# Side-chain substitutions in a nanobody designed against a Streptomyces DUF4158 protein

The target is a DUF4158 domain-containing protein from Streptomyces, and the sequence shown may represent a single domain. Its site is largely helical, with adjoining loops. The binder is a 116-residue nanobody (VHH), numbered sequentially rather than by an antibody scheme.

Target sequence: MARTPLDLDELVEHWTLLKDEQALVSGKRGATRLGLAVLLKFYTQYGRFPRNRAELPGEAVEFVARSVQVPASELWVRWSAGRRRCTGRGR

Starting nanobody: EVKLVESGGGLVQPGGSLRLSCAASGSTSSPILMGWYRQTPGKQRDLVADILINGRTDYGDSVKGRFTISRDNTKNTVYLQMNSLKPEDTAVYYCYGYLPKSGLYWGQGTQVTVSS

All structures and changes in binding described here are computational predictions, unconfirmed by measurement. Every substitution is in the nanobody, and each mutant is built on and compared with the current lead, initially the starting design.

## The CDR loops along the helical face

L104I is predicted to be beneficial. In CDR3, Leu104 rests against target Asp20, whereas isoleucine touches both Asp20 and Leu24. Branching closer to the backbone may suit this spot on the helix. Although binder Pro100 loses contact with target Tyr43, the mutant becomes the current lead.

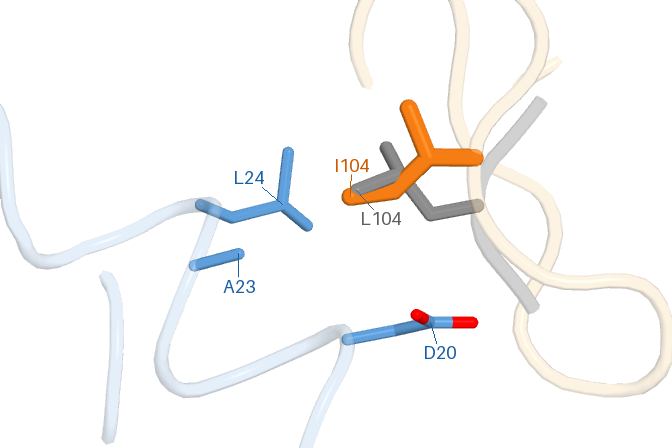
L104I beside target Asp20, Ala23 and Leu24, with the old side chain in gray, the new one in orange and target residues in blue. Each close-up shows one of several predicted models, with close polar atoms joined by dashes; a bond that most other predictions lack is treated as absent in the text.

With N54D, in CDR2, the modelled interaction gets stronger. Asparagine and aspartate are nearly the same shape, and both lie against target Phe49. The added negative charge forms no new salt bridge, so the contacts do not explain the gain. Asp54 joins Ile104 in the current lead.

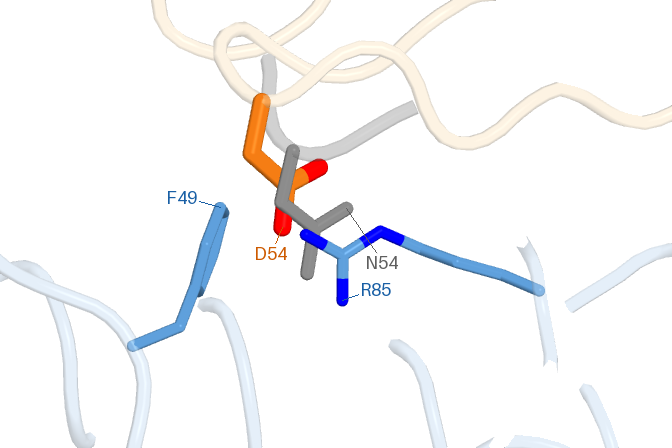
N54D with target Phe49 and Arg85.

The CDR1 substitution L33I is predicted to be neutral. Leu33 spans target Leu24 and Leu36, while isoleucine reaches only Leu24. Binder Pro100 meanwhile recovers its contact with target Tyr43, which may offset the loss. The current lead keeps Leu33.

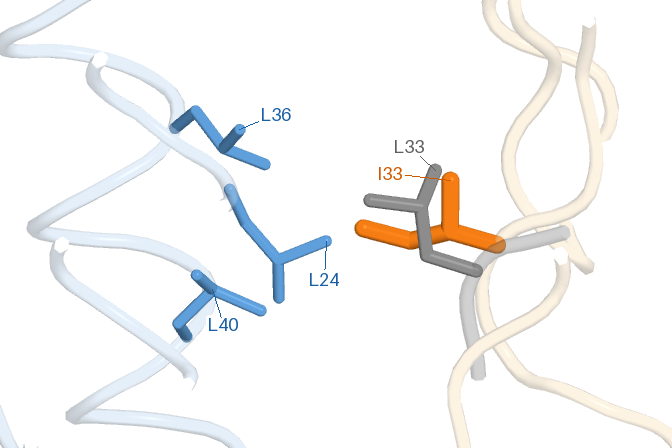
L33I with target Leu24, Leu36 and Leu40.

D54N/T57A/K101H/I104L is predicted to bind worse. Position 54 stays on target Phe49, and neither residue at 57 engages the target consistently. His101 hydrogen-bonds to the backbone of target Thr44, which lysine only grazes, and binder Ile32 and Pro100 pick up target Phe49 and Tyr43, respectively. Leu104 keeps the main-chain hydrogen bond to target Asp20 but loses Leu24. Reversing both earlier beneficial substitutions plausibly outweighs the new contacts, and the mutant is set aside.

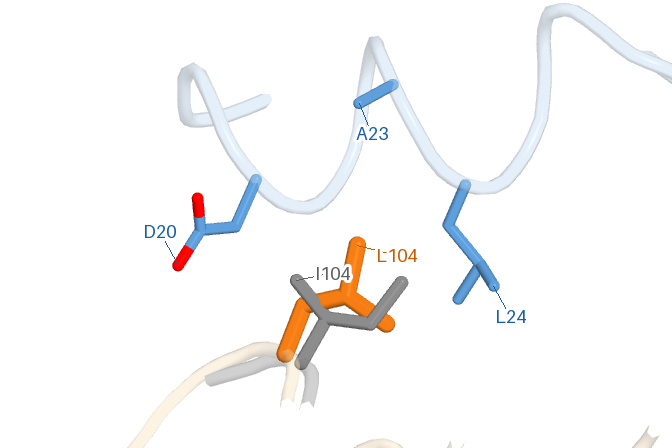
I104L with target Asp20, Ala23 and Leu24.

## The hydrophobic patch around target Leu40, Tyr43 and Phe49

For L33K/D54S/P100K/K101R, predicted affinity decreases sharply. The model cannot place this mutant reliably, so its contacts are unknown. In the current lead, Leu33 sits on target Leu24 and Leu36, Asp54 on Phe49 and Pro100 on Thr44, which Lys101 grazes. Lysine at 33 would bring a charge against nonpolar side chains, and replacing proline would loosen CDR3. Either could contribute, but neither is tested alone.

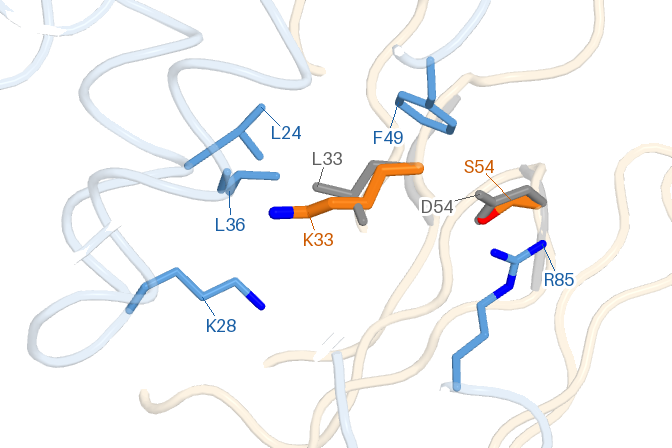
L33K and D54S laid onto the earlier design's pose, with target Leu24, Lys28, Leu36, Phe49 and Arg85.

I32E is predicted to be strongly deleterious. Ile32 of CDR1 nestles against target Leu40 and Tyr43, and with glutamate there no dependable complex emerges. A carboxylate is costly to strip of water, and this largely nonpolar surface probably offers little in return. Ile32 is retained.

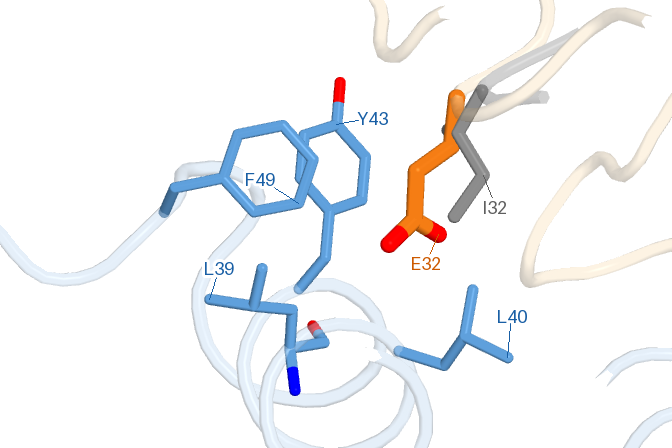
I32E with target Leu39, Leu40, Tyr43 and Phe49.

The modelled interface improves with I53L/D54N/R56F/G103K. The clearest change is at CDR2 position 56, where arginine touches only target Leu39 but phenylalanine also reaches Arg83 and Cys86. The ring may supply broader packing while removing a positive charge near Arg83. Leu53 keeps target Tyr43 and Phe49, Asn54 keeps Phe49, and Lys103, like glycine, only skirts Asp20. Binder Ile32 gains target Phe49 and Pro100 regains Tyr43, while binder Leu52 slips away from Phe49. No single substitution can be credited, and all four pass into the current lead.

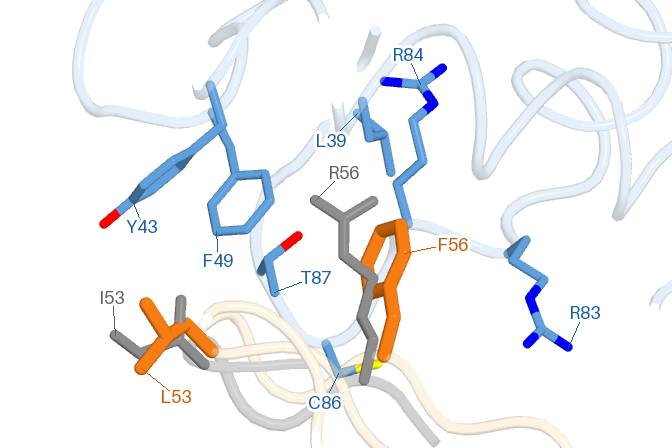
R56F and I53L with target Leu39, Tyr43, Phe49, Arg83, Arg84, Cys86 and Thr87.

I32L/L53N/K103Q/I104F is predicted to bind much worse. Leu32 holds target Tyr43 and Phe49 but gives up Leu40. Asn53 stays on Phe49 and trades packing against Tyr43 for a hydrogen bond to it. Gln103 has no lasting partner, and Phe104 keeps target Leu24 but loses both its packing and its main-chain hydrogen bond with Asp20. Binder Tyr98 also stops packing against target Glu21, and binder Pro100 and Lys101 leave Thr44. The new hydrogen bond seems insufficient to repay such widespread losses, and the current lead stands.

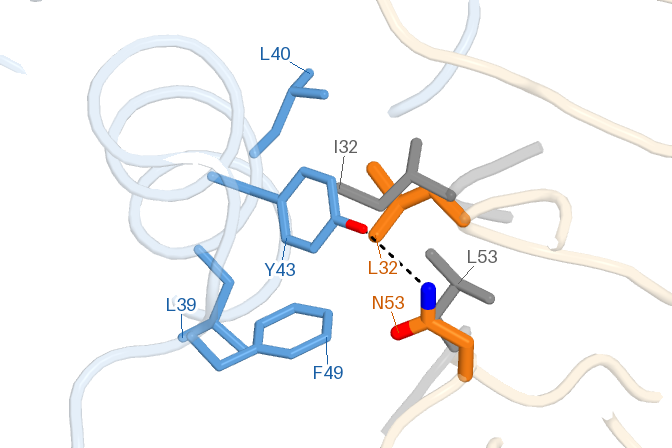
I32L and L53N with target Leu39, Leu40, Tyr43 and Phe49.

Predicted affinity decreases with N54Q. Glutamine preserves the amide and the contact with target Phe49, so the contacts give no clear cause. Because aspartate and asparagine both appear in leads, the position may prefer a short side chain. Asn54 stays.

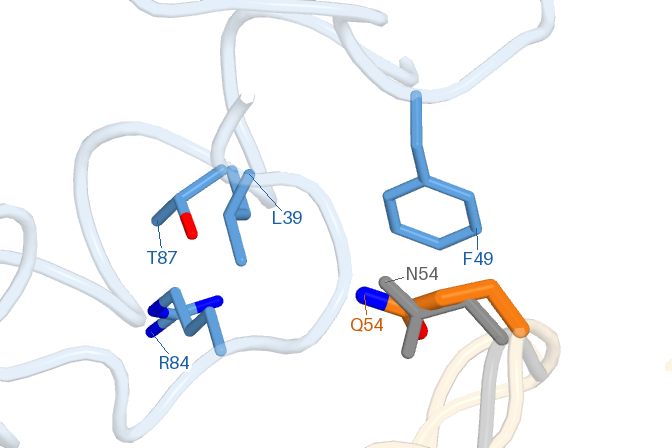
N54Q with target Leu39, Phe49, Arg84 and Thr87.

## The surface around target Leu24 and Leu36

L52F/L53I/Y98G/P100S makes the modelled interaction far weaker. No trustworthy arrangement is found. In the current lead, Tyr98 of CDR3 hydrogen-bonds to target Glu21 and lies across Glu21, Leu24 and Leu40, while Pro100 covers Tyr43 and Thr44. Glycine and serine would remove much of that surface and make the loop more flexible. Phe52 also adds bulk where leucine only brushes the target, whereas Ile53 merely restores a residue present in earlier leads. The individual contributions cannot be separated.

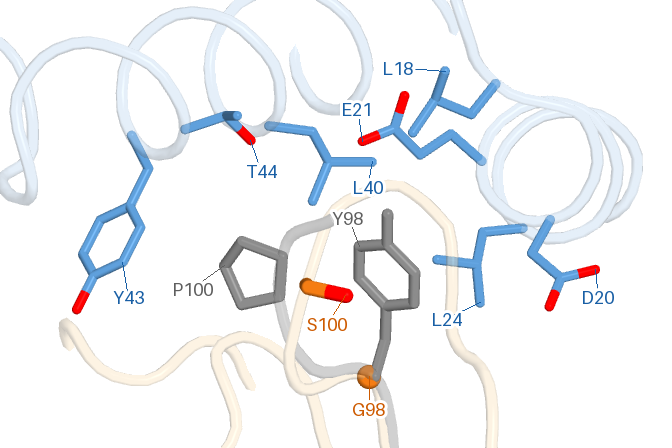
Y98G and P100S laid onto the earlier design's pose, with target Leu18, Asp20, Glu21, Leu24, Leu40, Tyr43 and Thr44.

The Y96R mutant is predicted to bind worse. Tyr96, at the base of CDR3, leans on target Leu24, whereas arginine makes only glancing contact with Ala23 and Leu24. A flexible, charged side chain probably covers this nonpolar spot less well than a ring does. The salt bridge from framework Asp61 to target Arg29 also disappears, and Tyr96 is kept.

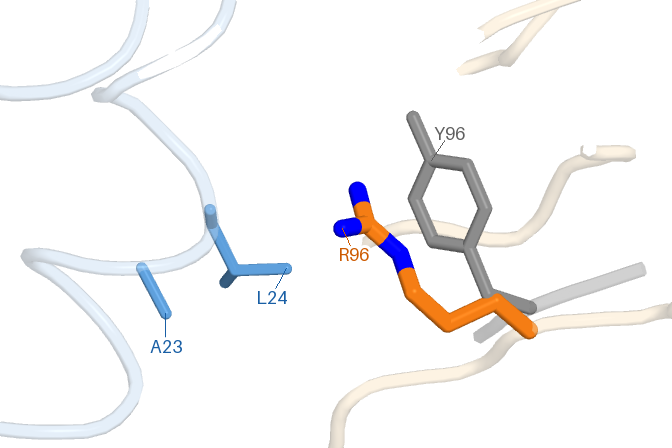
Y96R with target Ala23 and Leu24.

With L52S, the modelled interface deteriorates severely. Leu52 of CDR2 is only lightly in touch with target Leu36, Leu39 and Phe49, yet the serine mutant cannot be positioned with confidence. Such light contacts do not readily account for so large an effect. Leucine may exclude water from this hydrophobic region or support the shape of CDR2, and it remains in the current lead.

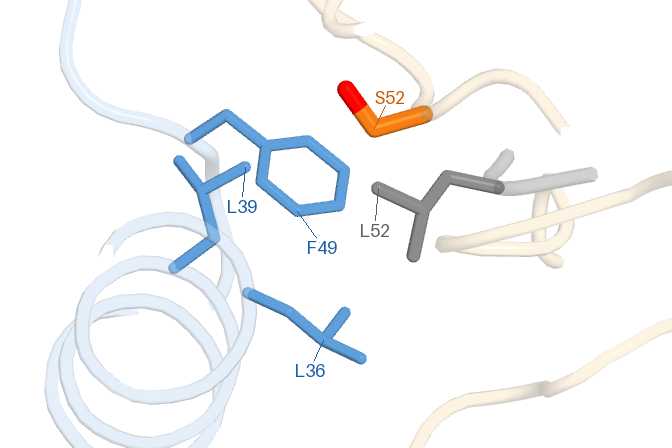
L52S with target Leu36, Leu39 and Phe49.

I104L, this time on its own, is predicted to be deleterious. Here leucine matches isoleucine in touching target Asp20 and Leu24 and in keeping the main-chain hydrogen bond to Asp20. The preference for isoleucine therefore holds in a second background, but reaching Leu24 cannot be the whole explanation. A subtler difference in fit or backbone conformation may be responsible. Ile104 is retained.

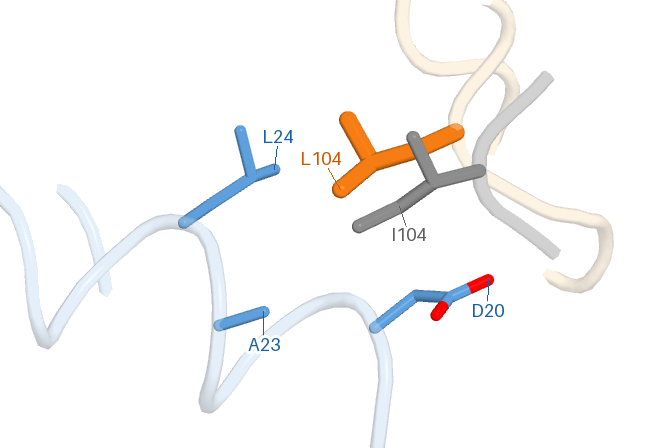
I104L with target Asp20, Ala23 and Leu24.

## Target Lys28, Glu21 and the neighboring nonpolar surface

For I32Y/D50Y/D58G/I104M, the modelled interaction gets much weaker. The complex is too uncertain for contacts to be assigned. In the current lead, Asp50 and Asp58 of CDR2 each form a salt bridge with target Lys28, and this mutant removes both carboxylates. Tyr32 may also crowd target Leu40, Tyr43 and Phe49, while Met104 replaces the branched side chain on Asp20 and Leu24. Lost charge pairing is a plausible cause but is not isolated here.

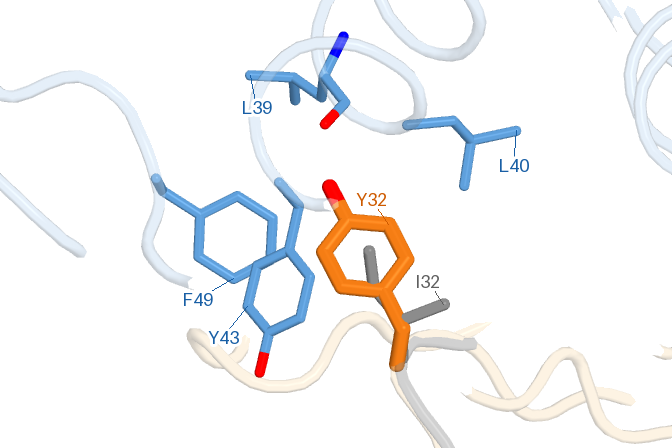
I32Y laid onto the earlier design's pose, with target Leu39, Leu40, Tyr43 and Phe49.

L53W/Y98K/P100W/K101Q lowers predicted affinity greatly. The nanobody shifts on the target. Trp53 touches target Phe49 and Pro50 but leaves Tyr43, and Lys98 keeps only Leu24, losing Leu40 and Glu21 despite the latter's opposite charge. Trp100 retains Tyr43, but neither it nor Gln101 holds Thr44.

Elsewhere, binder Ile32 and Leu52 settle on target Leu39, and binder Phe56 meets Arg78. Binder Ile32, Leu33 and Asn54 lose target Tyr43, Leu24 and Phe49, respectively. The bulky tryptophans and the missing tyrosine ring may together disturb the fit, and the mutant is not adopted.

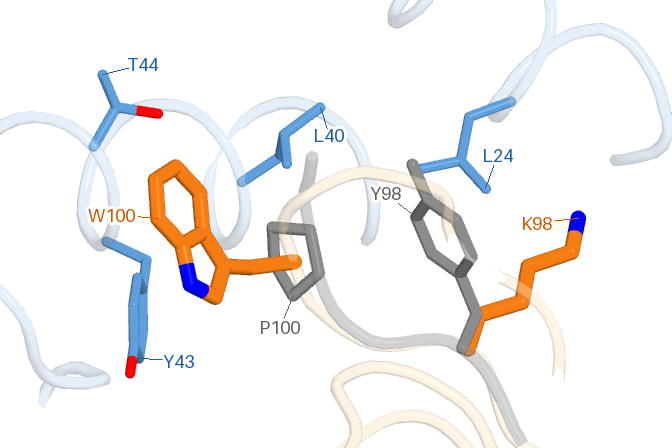
Y98K and P100W with target Leu24, Leu40, Tyr43 and Thr44, the old binder laid onto the new pose.

Y98I is predicted to be highly deleterious. The model finds no convincing placement for it. Isoleucine remains hydrophobic, but it cannot hydrogen-bond to target Glu21 through its side chain and is probably too short to span Glu21, Leu24 and Leu40. With the earlier glycine and lysine mutants, this suggests a need for tyrosine's ring, its hydroxyl or both. Tyr98 stays.

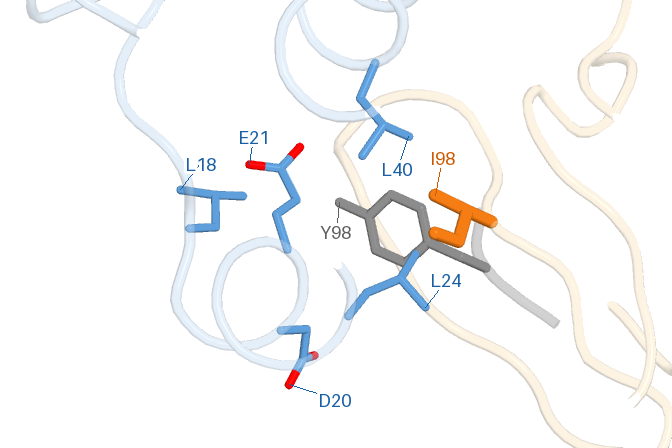
Y98I with target Leu18, Asp20, Glu21, Leu24 and Leu40.

With D58N, predicted affinity drops steeply. Asparagine still lies against target Lys28 but cannot form the salt bridge, and a firmer contact between binder Leu52 and target Phe49 does not compensate. Since the two side chains are so similar in shape, the negative charge is probably what matters. Asp58 is retained.

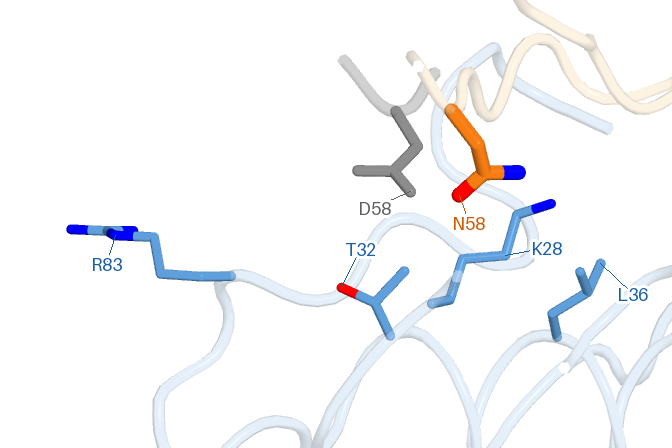
D58N with target Lys28, Thr32, Leu36 and Arg83.

## The overall complex

The best design is the lead established by I53L/D54N/R56F/G103K. It differs from the starting nanobody by I53L/R56F/G103K/L104I, position 54 having returned to asparagine. It is predicted to bind far better than the start, with moderate confidence in the modelled interface.

Final nanobody: EVKLVESGGGLVQPGGSLRLSCAASGSTSSPILMGWYRQTPGKQRDLVADILLNGFTDYGDSVKGRFTISRDNTKNTVYLQMNSLKPEDTAVYYCYGYLPKSKIYWGQGTQVTVSS

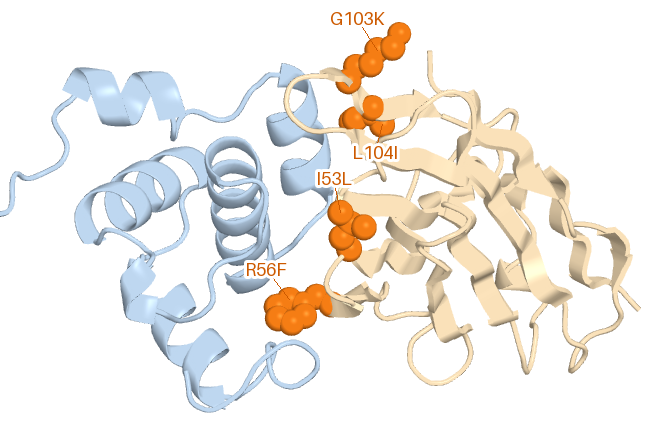
The whole final complex, with the target in pale blue, the binder in pale orange and side chains that differ from the start as orange spheres.

## What the target asks of a binder

The predictions favor close nonpolar coverage of the site. Binder Ile32 and Leu53 cover target Tyr43 and Phe49, with Ile32 also reaching Leu40. Binder Leu33, Tyr96 and Ile104 gather around target Leu24. Isoleucine is tolerated at 33 and preferred over leucine at 104, and leucine is favored at 52 despite its light contacts. Binder Phe56, against target Leu39, Arg83 and Cys86, and Pro100, against Tyr43 and Thr44, belong to the best design, although neither is tested alone.

Among polar interactions, the predictions favor Tyr98, which combines packing with a hydrogen bond to target Glu21, and acidic partners for target Lys28. The evidence is direct for binder Asp58, whereas Asp50 is changed only alongside other residues. Position 54, on target Phe49, appears to suit a short side chain such as aspartate or asparagine.

The predictions argue against charge at binder positions 32 and 96, a small polar residue at 52, a longer amide at 54, replacement of Tyr98 and neutralization of Asp58. Added bulk at 32, 53 or 100 is also suspect, though it appears only in mutants carrying several substitutions.